# Mutational analysis of a minibinder against a HEPN domain protein

The target is a HEPN domain protein from Betaproteobacteria.

Target sequence: MSSPAEFALGLLHRARDDAYVVVQLVPDHAAPDWVIGFHAQQAAEKALKAVLASANVVFPRTHNIAMLLALLRQNGIQPPKQSTLLERLTPFGVAARYDSELDQSFTLDRALTQTEIIAVLEWSEAVLTGVSKPEAESP

Starting binder sequence: MTKEERKRKLKEVMDMMMEYSDENDEEVFNSEPKDYKKLDEEFHKKKLELFEEMLKIARAPDDQ

Predicted complex (target, then binder):
């Protein structure tokens, strides 16, 4: 029974669903930034939690990307260098749950966000499948 | 559709997505490993349904 591995794969699958939404909406000018940012935040959060779960690291119920990244580092797990840029996504996951007027407050670098989400998901998948990818940074 | 109508409808669908995401986390937290795959399949299906609805709203033509 590999319950940590199965739990982690479920998180990764859900992260991929949120990333799919991001990829579809980034070119869509009708889609507002807060919708894209919400799904990007969810994808990043779940991808980081999947790695933590696969390593049997207990993590809090949080949307705070910086906290999850710090927890990974405290446990000797290094995400891609550019993953610290994901910390800017935290407001989209937090504010959307507590403030219904998000559409006027936040702007999103859509291309950078998509690139970073794809990178962190590829990294998470590599960790969960046992393929080490410490060189996730691309020149 | 007007800008205000689109924002309202998107908010409604997104509120459902957020609520469903919270329910998913709680359901998995309280479940046993033997149920993880079934739950994952259910979550995926529902996510796609809400995403399709969101796309219809986002891409609906403006009234003007």
């Amino acid at each position: 029974m590999s319950s940590p591995a199965e739990f982690a794969l479920g998180l990764l699958h859900r992260a991929r669903d949120d990333a799919y939404v991001v990829v579809q909406l980034v070119p869509d000018h009708a889609a507002p930034d807060w919708v894209i940012g919400f799904h990007a935040q969810q994808a990043a959060e779940k991808a980081l939690k999947a790695v933590l779960a696969s390593a049997n690291v207990v993590f809090p119920r949080t949307h705070n990307i910086a906290m999850l990244l710090a927890l990974l580092r405290q446990n000797g797990i290094q995400p891609p260098k550019q993953s610290t840029l994901l910390e800017r996504l935290t407001p989209f996951g937090v504010a959307a749950r507590y403030d219904s007027e998000l559409d006027q407050s936040f702007t999103l670098d859509r291309a950078l966000t998509q690139t970073e989400i794809i990178a962190v998901l590829e990294w998470s998948e590599a960790v969960l499948t046992g393929v080490s990818k410490p060189e996730a940074e691309s020149p | 559709m007007t800008k205000e109508e689109r924002k309202r409808k998107l908010k409604e669908v997104m509120d459902m997505m957020m609520e469903y995401s919270d329910e998913n986390d709680e359901e998995v937290f309280n479940s046993e490993p033997k149920d993880y795959k079934k739950l994952d399949e259910e979550f995926h299906k529902k996510k796609l349904e809400l995403f399709e609805e969101m796309l219809k709203i986002a891409r609906a033509p403006d009234d003007q």

All structures here are computed, and every binding effect is a prediction rather than a measurement.

## 1. F29->Y/K37->R

Put simply, F29->Y/K37->R is predicted to make the binder stick to the target less tightly. Neither F29 in binder helix 1 nor K37 in helix 2 has a stable target contact beforehand, and the mutant cannot be placed reliably, so contacts do not explain the loss. The starting design remains the parent sequence, the best so far.

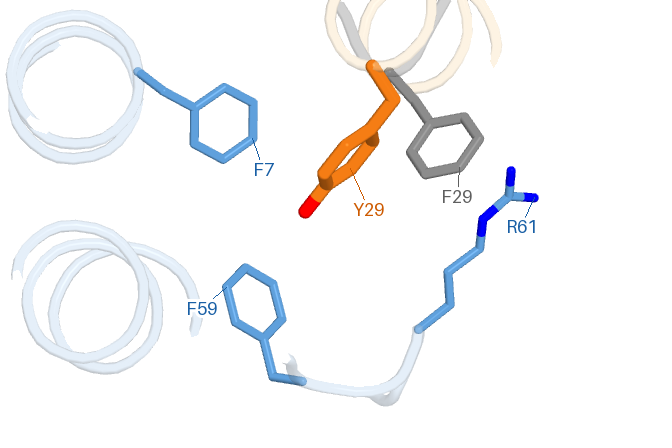
F29->Y is overlaid on the earlier pose near target F7, F59 and R61, with the old side chain gray, the new one orange and target residues blue. Throughout, dashed lines are the polar contacts of just the one model drawn; the description keeps to bonds found in a majority of the models.

## 2. M18->F/Y36->Q

Engineered into the parent sequence, M18->F/Y36->Q loosens predicted binding. Originally, binder M18 rests against target F38 and A96, and binder Y36 against target E6 and F7. The mutant's binding geometry is uncertain and neither mutation can be blamed individually. The pair is dropped.

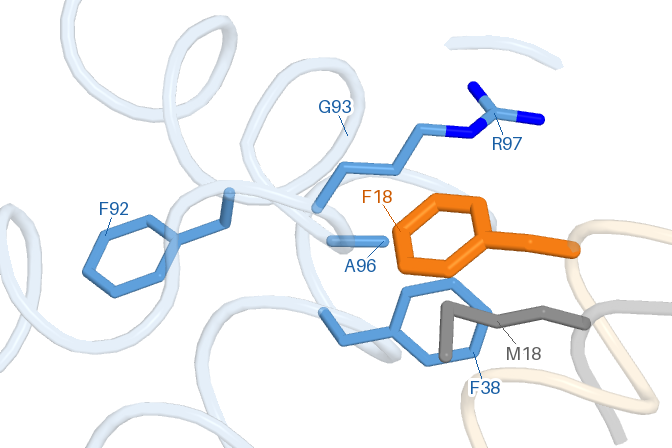
M18->F is shown with target F38, F92, G93, A96 and R97.

## 3. L55->K/R59->K

For modelled binding, L55->K/R59->K is detrimental. In the parent's helix 2, L55 grazes target L25 and R59 forms a salt bridge with target D28. A new charge beside a leucine, or an altered bridge, could be costly, but the mutant has no dependable placement to confirm either. The parent sequence stands.

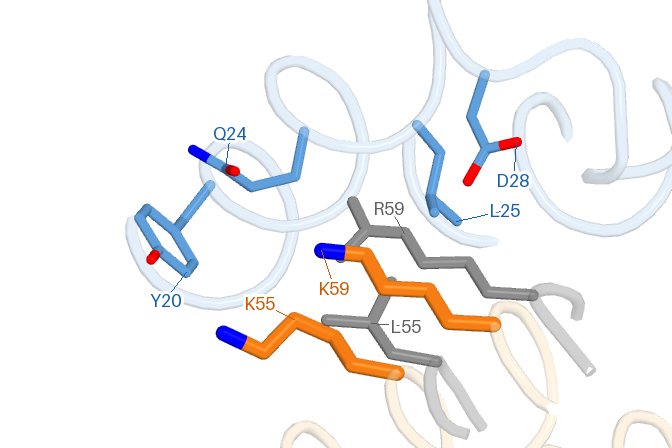
L55->K and R59->K appear with target Y20, Q24, L25 and D28.

## 4. F29->P/R59->L

Relative to the parent sequence, F29->P/R59->L is expected to harm binding. Binder F29 has no lasting contact to lose, but proline may distort helix 1, and leucine cannot reproduce binder R59's salt bridge to target D28. These explanations are inferences, since the mutant's position on the target is unresolved. Neither mutation is kept.

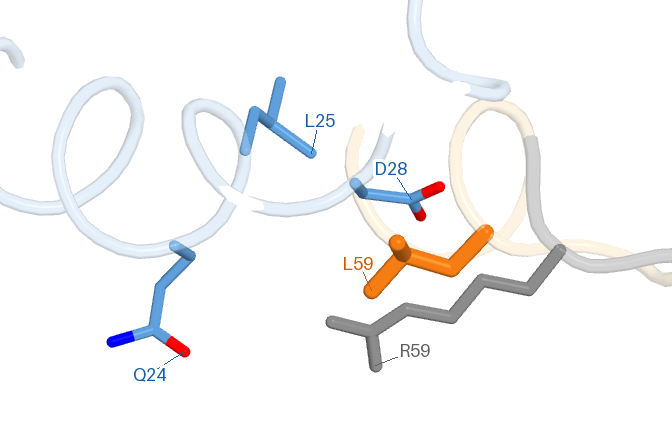
R59->L is shown with target Q24, L25 and D28.

## 5. K37->R/K47->F

Introducing K37->R/K47->F raises predicted binding. Binder position 37 makes no persistent contact before or after. At position 47 in helix 2, a salt bridge to target D18 gives way to an aromatic ring lying against target D17, D18 and V21. This broader packing plausibly outweighs the charge pair, although the mutation is not tested alone.

Elsewhere, binder D15 pairs with target R97, binder M18 reaches target H63, and binder S21 loses its hydrogen bond to target Q42. Both mutations enter the parent sequence.

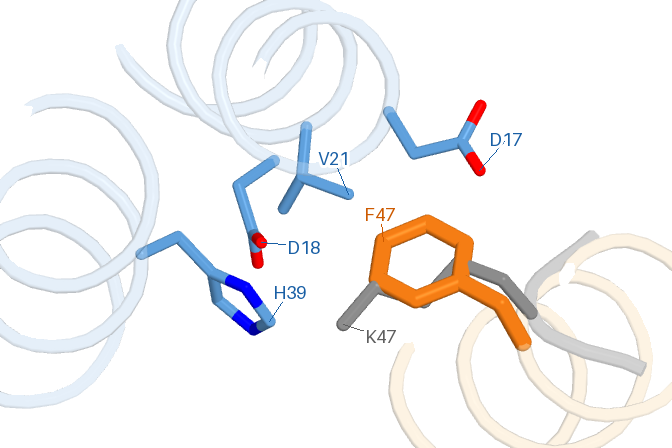
K47->F appears with target D17, D18, V21 and H39.

## 6. M18->K/D22->E

Computed affinity decreases following M18->K/D22->E in helix 1. Binder M18 contacts target F38, H63 and G93, whereas lysine retains only F38, suggesting that a charge suits this partly aromatic site poorly. Neither acid at binder position 22 engages the target consistently. Binder D15 also loses its bridge to target R97, and binder M54 its contact with target V35. The mutant is discarded.

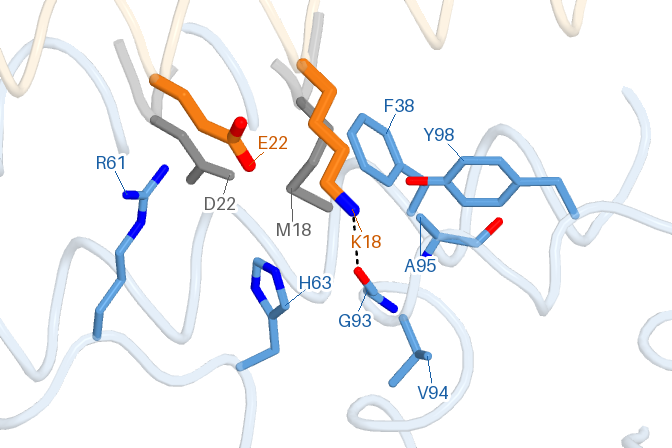
M18->K and D22->E are shown with target F38, R61, H63, G93, V94, A95 and Y98.

## 7. M18->F/F43->Y

M18->F/F43->Y makes the modelled binder hold the target more tightly. Binder F18 keeps methionine's contacts with target F38 and H63 and exchanges G93 for Q42 and R97. In helix 2, binder Y43 still lies against target R14, while its added hydroxyl hydrogen-bonds to target K46.

Either mutation may contribute, and both are carried forward. M18->F also occurs in the unfavorable mutant 2, so the accompanying sequence appears to matter.

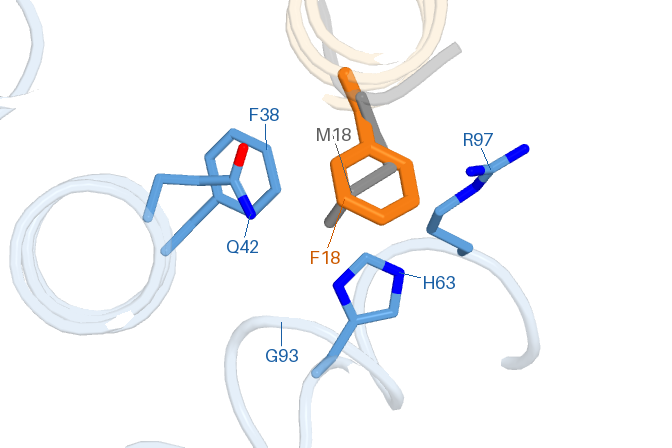
M18->F appears with target F38, Q42, H63, G93 and R97.

## 8. P33->L

In the parent sequence, P33->L greatly loosens predicted binding. Binder P33, at the start of helix 2, lightly touches target S3 and E6. Leucine only brushes target S2, and binder Y36 loses contact with target F7. Proline's own contacts seem too slight to explain the drop, so its rigidity may help position the helix. P33 is retained.

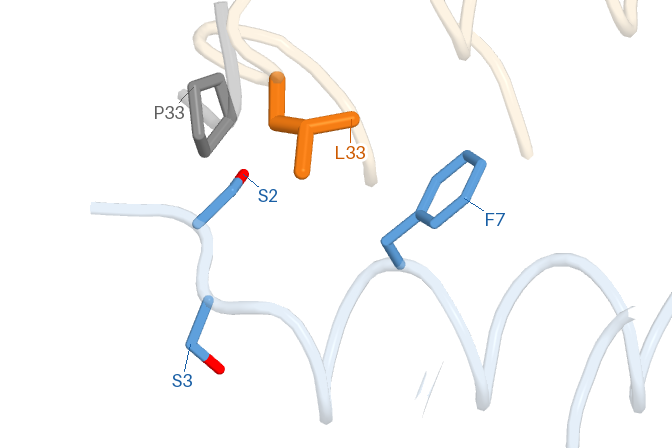
P33->L is shown with target S2, S3 and F7, with the old binder overlaid on the new pose.

## 9. S21->L/F29->L

For predicted binding, S21->L/F29->L is strongly detrimental. Binder S21 in helix 1 hydrogen-bonds to target K46, whereas leucine lacks a hydroxyl and only skims target Q42 and K46. Binder L29 meets target F7 more fully than F29 does. The likelier cause is therefore a bulky nonpolar group at the polar position 21, though the effects are not separated. The parent sequence is unchanged.

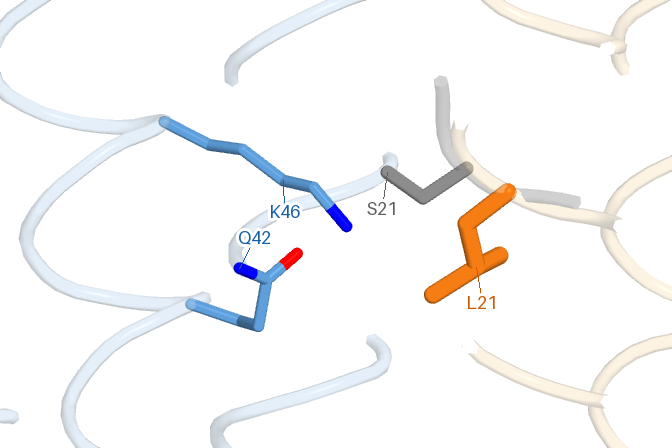
S21->L appears with target Q42 and K46.

## 10. N24->T

Relative to the parent sequence, N24->T is expected to benefit binding. Binder N24 in helix 1 both rests against target R14 and hydrogen-bonds to it, while threonine keeps only the packing. The contacts do not explain the gain. T24 is carried forward.

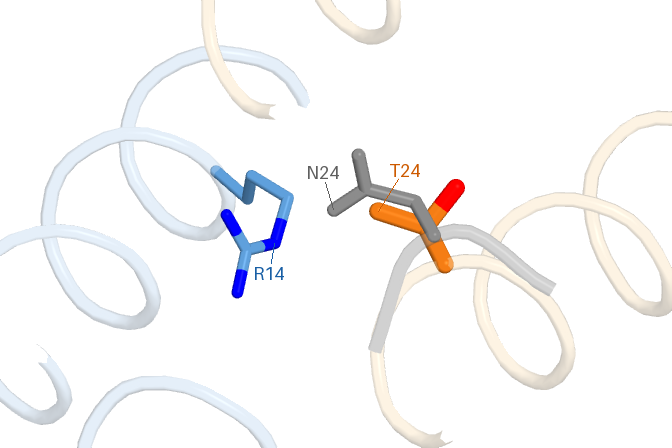
N24->T is shown with target R14.

## 11. F18->M/R59->L

Introducing F18->M/R59->L lowers computed binding. Methionine at binder position 18 retains target F38 and H63 but trades Q42 and R97 for G93. Binder L59 touches target A30 instead of bridging to target D28. Binder L10, S21 and F51 also lose their respective contacts with target P32, K46 and Q24. Losing either the ring or the polar link could be responsible, and the mutant is set aside.

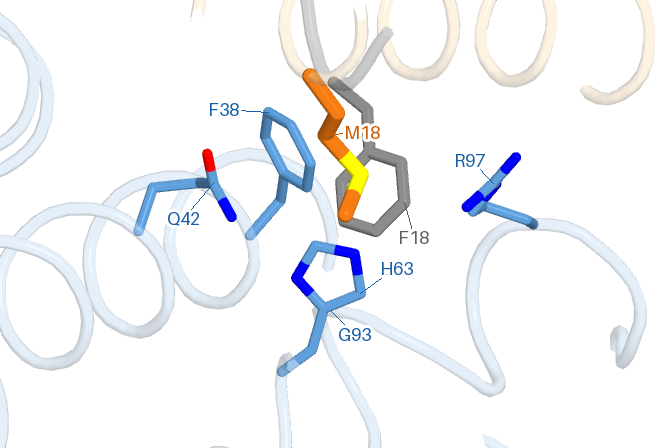
F18->M appears with target F38, Q42, H63, G93 and R97.

## 12. F18->N/D22->Y

With the parent sequence as reference, predicted affinity decreases following F18->N/D22->Y. The small, polar binder N18 loses target F38 and R97 and scarcely reaches Q42 and H63. Binder D22, which now forms a salt bridge with target R61, becomes a tyrosine lying against target R61 and H63. Binder K11 also loses its hydrogen bond to the backbone of target R97. The new ring apparently cannot offset these losses, and neither mutation is kept.

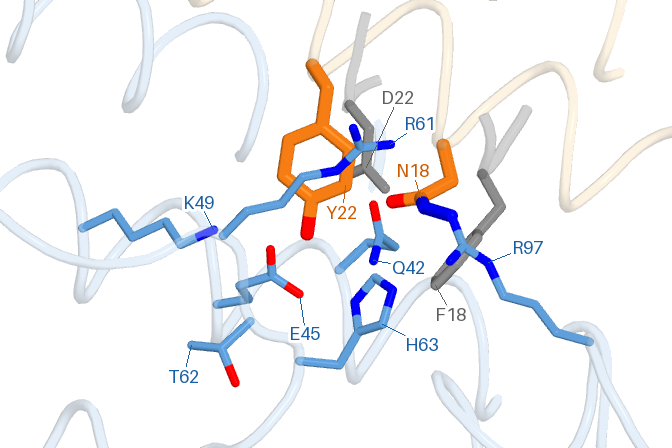
F18->N and D22->Y are shown with target Q42, E45, K49, R61, T62, H63 and R97.

## 13. Y36->Q/R59->H

Put simply, Y36->Q/R59->H is predicted to make the binder stick more tightly. Binder Y36 lies against target E6 and F7, whereas glutamine keeps the E6 contact and hydrogen-bonds to target S2 and the E6 backbone. The backbones of binder V28 and S31 also gain hydrogen bonds to target S2. Binder H59 replaces the salt bridge to target D28 with a hydrogen bond and adds contact with target A30.

Both ends of helix 2 may contribute, and both mutations join the parent sequence. Y36->Q and M18->F, unfavorable together in mutant 2, now coexist in an improved background.

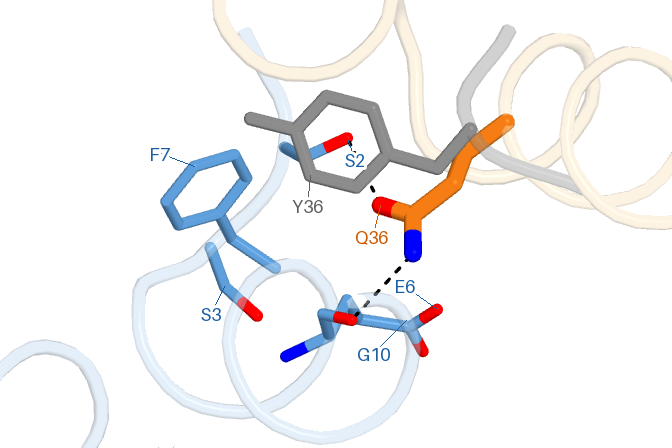
Y36->Q appears with target S2, S3, E6, F7 and G10.

## 14. E32->R/D40->G

Engineered into the parent sequence, E32->R/D40->G sharply loosens modelled binding. In the binder's loop, E32 hydrogen-bonds to the backbone of target M1, but arginine finds no stable partner. In helix 2, glycine removes binder D40's salt bridge to target R14 and may also destabilize the helix. Hydrogen bonds from binder V28, Q36 and Y43 to target S2, E6 and K46, respectively, disappear too, suggesting a wider disturbance. The mutant is discarded.

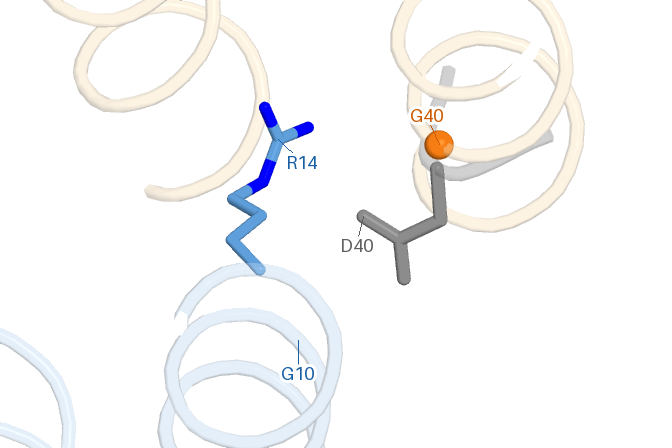
D40->G is shown with target G10 and R14.

## 15. M14->L/D25->E

For predicted binding, M14->L/D25->E in helix 1 is beneficial. Binder L14 covers the same hydrophobic patch as methionine, formed by target W34, V35 and F38. Binder D25 pairs with target R14, whereas the longer glutamate pairs with target K49 and lies against target F7 and L11. Binder D22 gains a salt bridge to target R61 and a hydrogen bond to target H63.

Both binder acids sit near the like-charged target E45, a cost that the new contacts or leucine's fit may outweigh. Both mutations are carried forward.

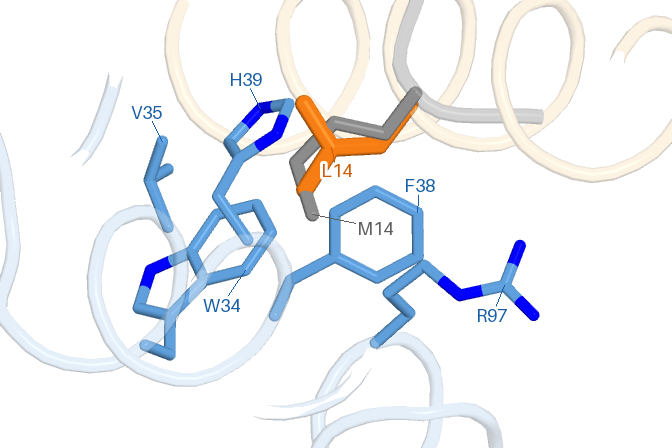
M14->L appears with target W34, V35, F38, H39 and R97.

## 16. D15->E/D22->N

Relative to the parent sequence, D15->E/D22->N is expected to be roughly neutral for binding. Binder D15's salt bridge to target R97 fades to a marginal contact. Binder N22 loses the bridge to target R61 and only grazes target H63, and binder K11 no longer rests on target R97. However, binder positions 22 and 25 cease to hold negative charge close to target E45, so reduced repulsion may balance the losses. The parent sequence stays.

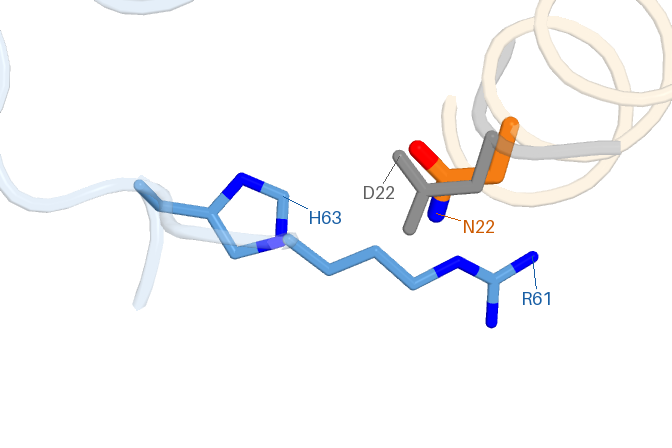
D22->N is shown with target R61 and H63.

## 17. S21->Y/F47->A

Introducing S21->Y/F47->A greatly lowers predicted binding. In the parent, binder S21 hydrogen-bonds to target K46 and binder F47 covers target D17, D18, V21 and H39. Tyrosine may crowd the first site and alanine may leave the second unfilled, but the mutant yields no trustworthy complex to check. Neither mutation is kept.

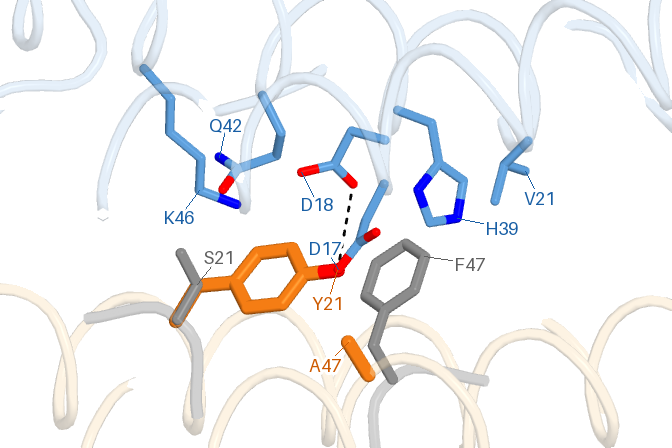
S21->Y and F47->A appear with target D17, D18, V21, H39, Q42 and K46.

## Final design and target preferences

Mutant 15 is the best design overall, with far better predicted binding than the start. It carries M14->L/M18->F/N24->T/D25->E/Y36->Q/K37->R/F43->Y/K47->F/R59->H.

Final binder sequence: MTKEERKRKLKEVLDMMFEYSDETEEEVFNSEPKDQRKLDEEYHKKFLELFEEMLKIAHAPDDQ

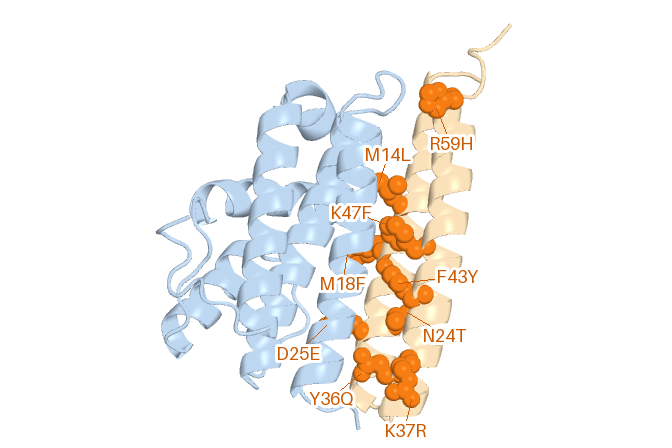
The final complex shows the target in pale blue and the binder in pale orange, with side chains that differ from the start as orange spheres.

The predictions favor a hydrophobic center supplied by both binder helices. This means an aliphatic side chain at position 14 against target W34, V35 and F38, and aromatic rings at 18 against target F38, H63 and R97 and at 47 against target V21 and H39. Binder F51 and M54, never varied, extend this surface to target L25.

Around that center, the favored binder has a small hydroxyl side chain at 21 and tyrosine at 43 for target K46, glutamate at 25 for target K49, and threonine at 24 and an acid at 40 beside target R14. Glutamine at 36 engages the target's N-terminal segment, and histidine at 59 keeps a polar link to target D28. The salt bridges from binder positions 15 and 22 appear more negotiable.

The predictions argue against replacing binder P33 with leucine, and against charged or small polar residues at 18, bulk at 21, glycine at 40, alanine at 47 and leucine at 59. Only the preferences at 24 and 33 rest on single mutations, and the others may depend on the surrounding sequence.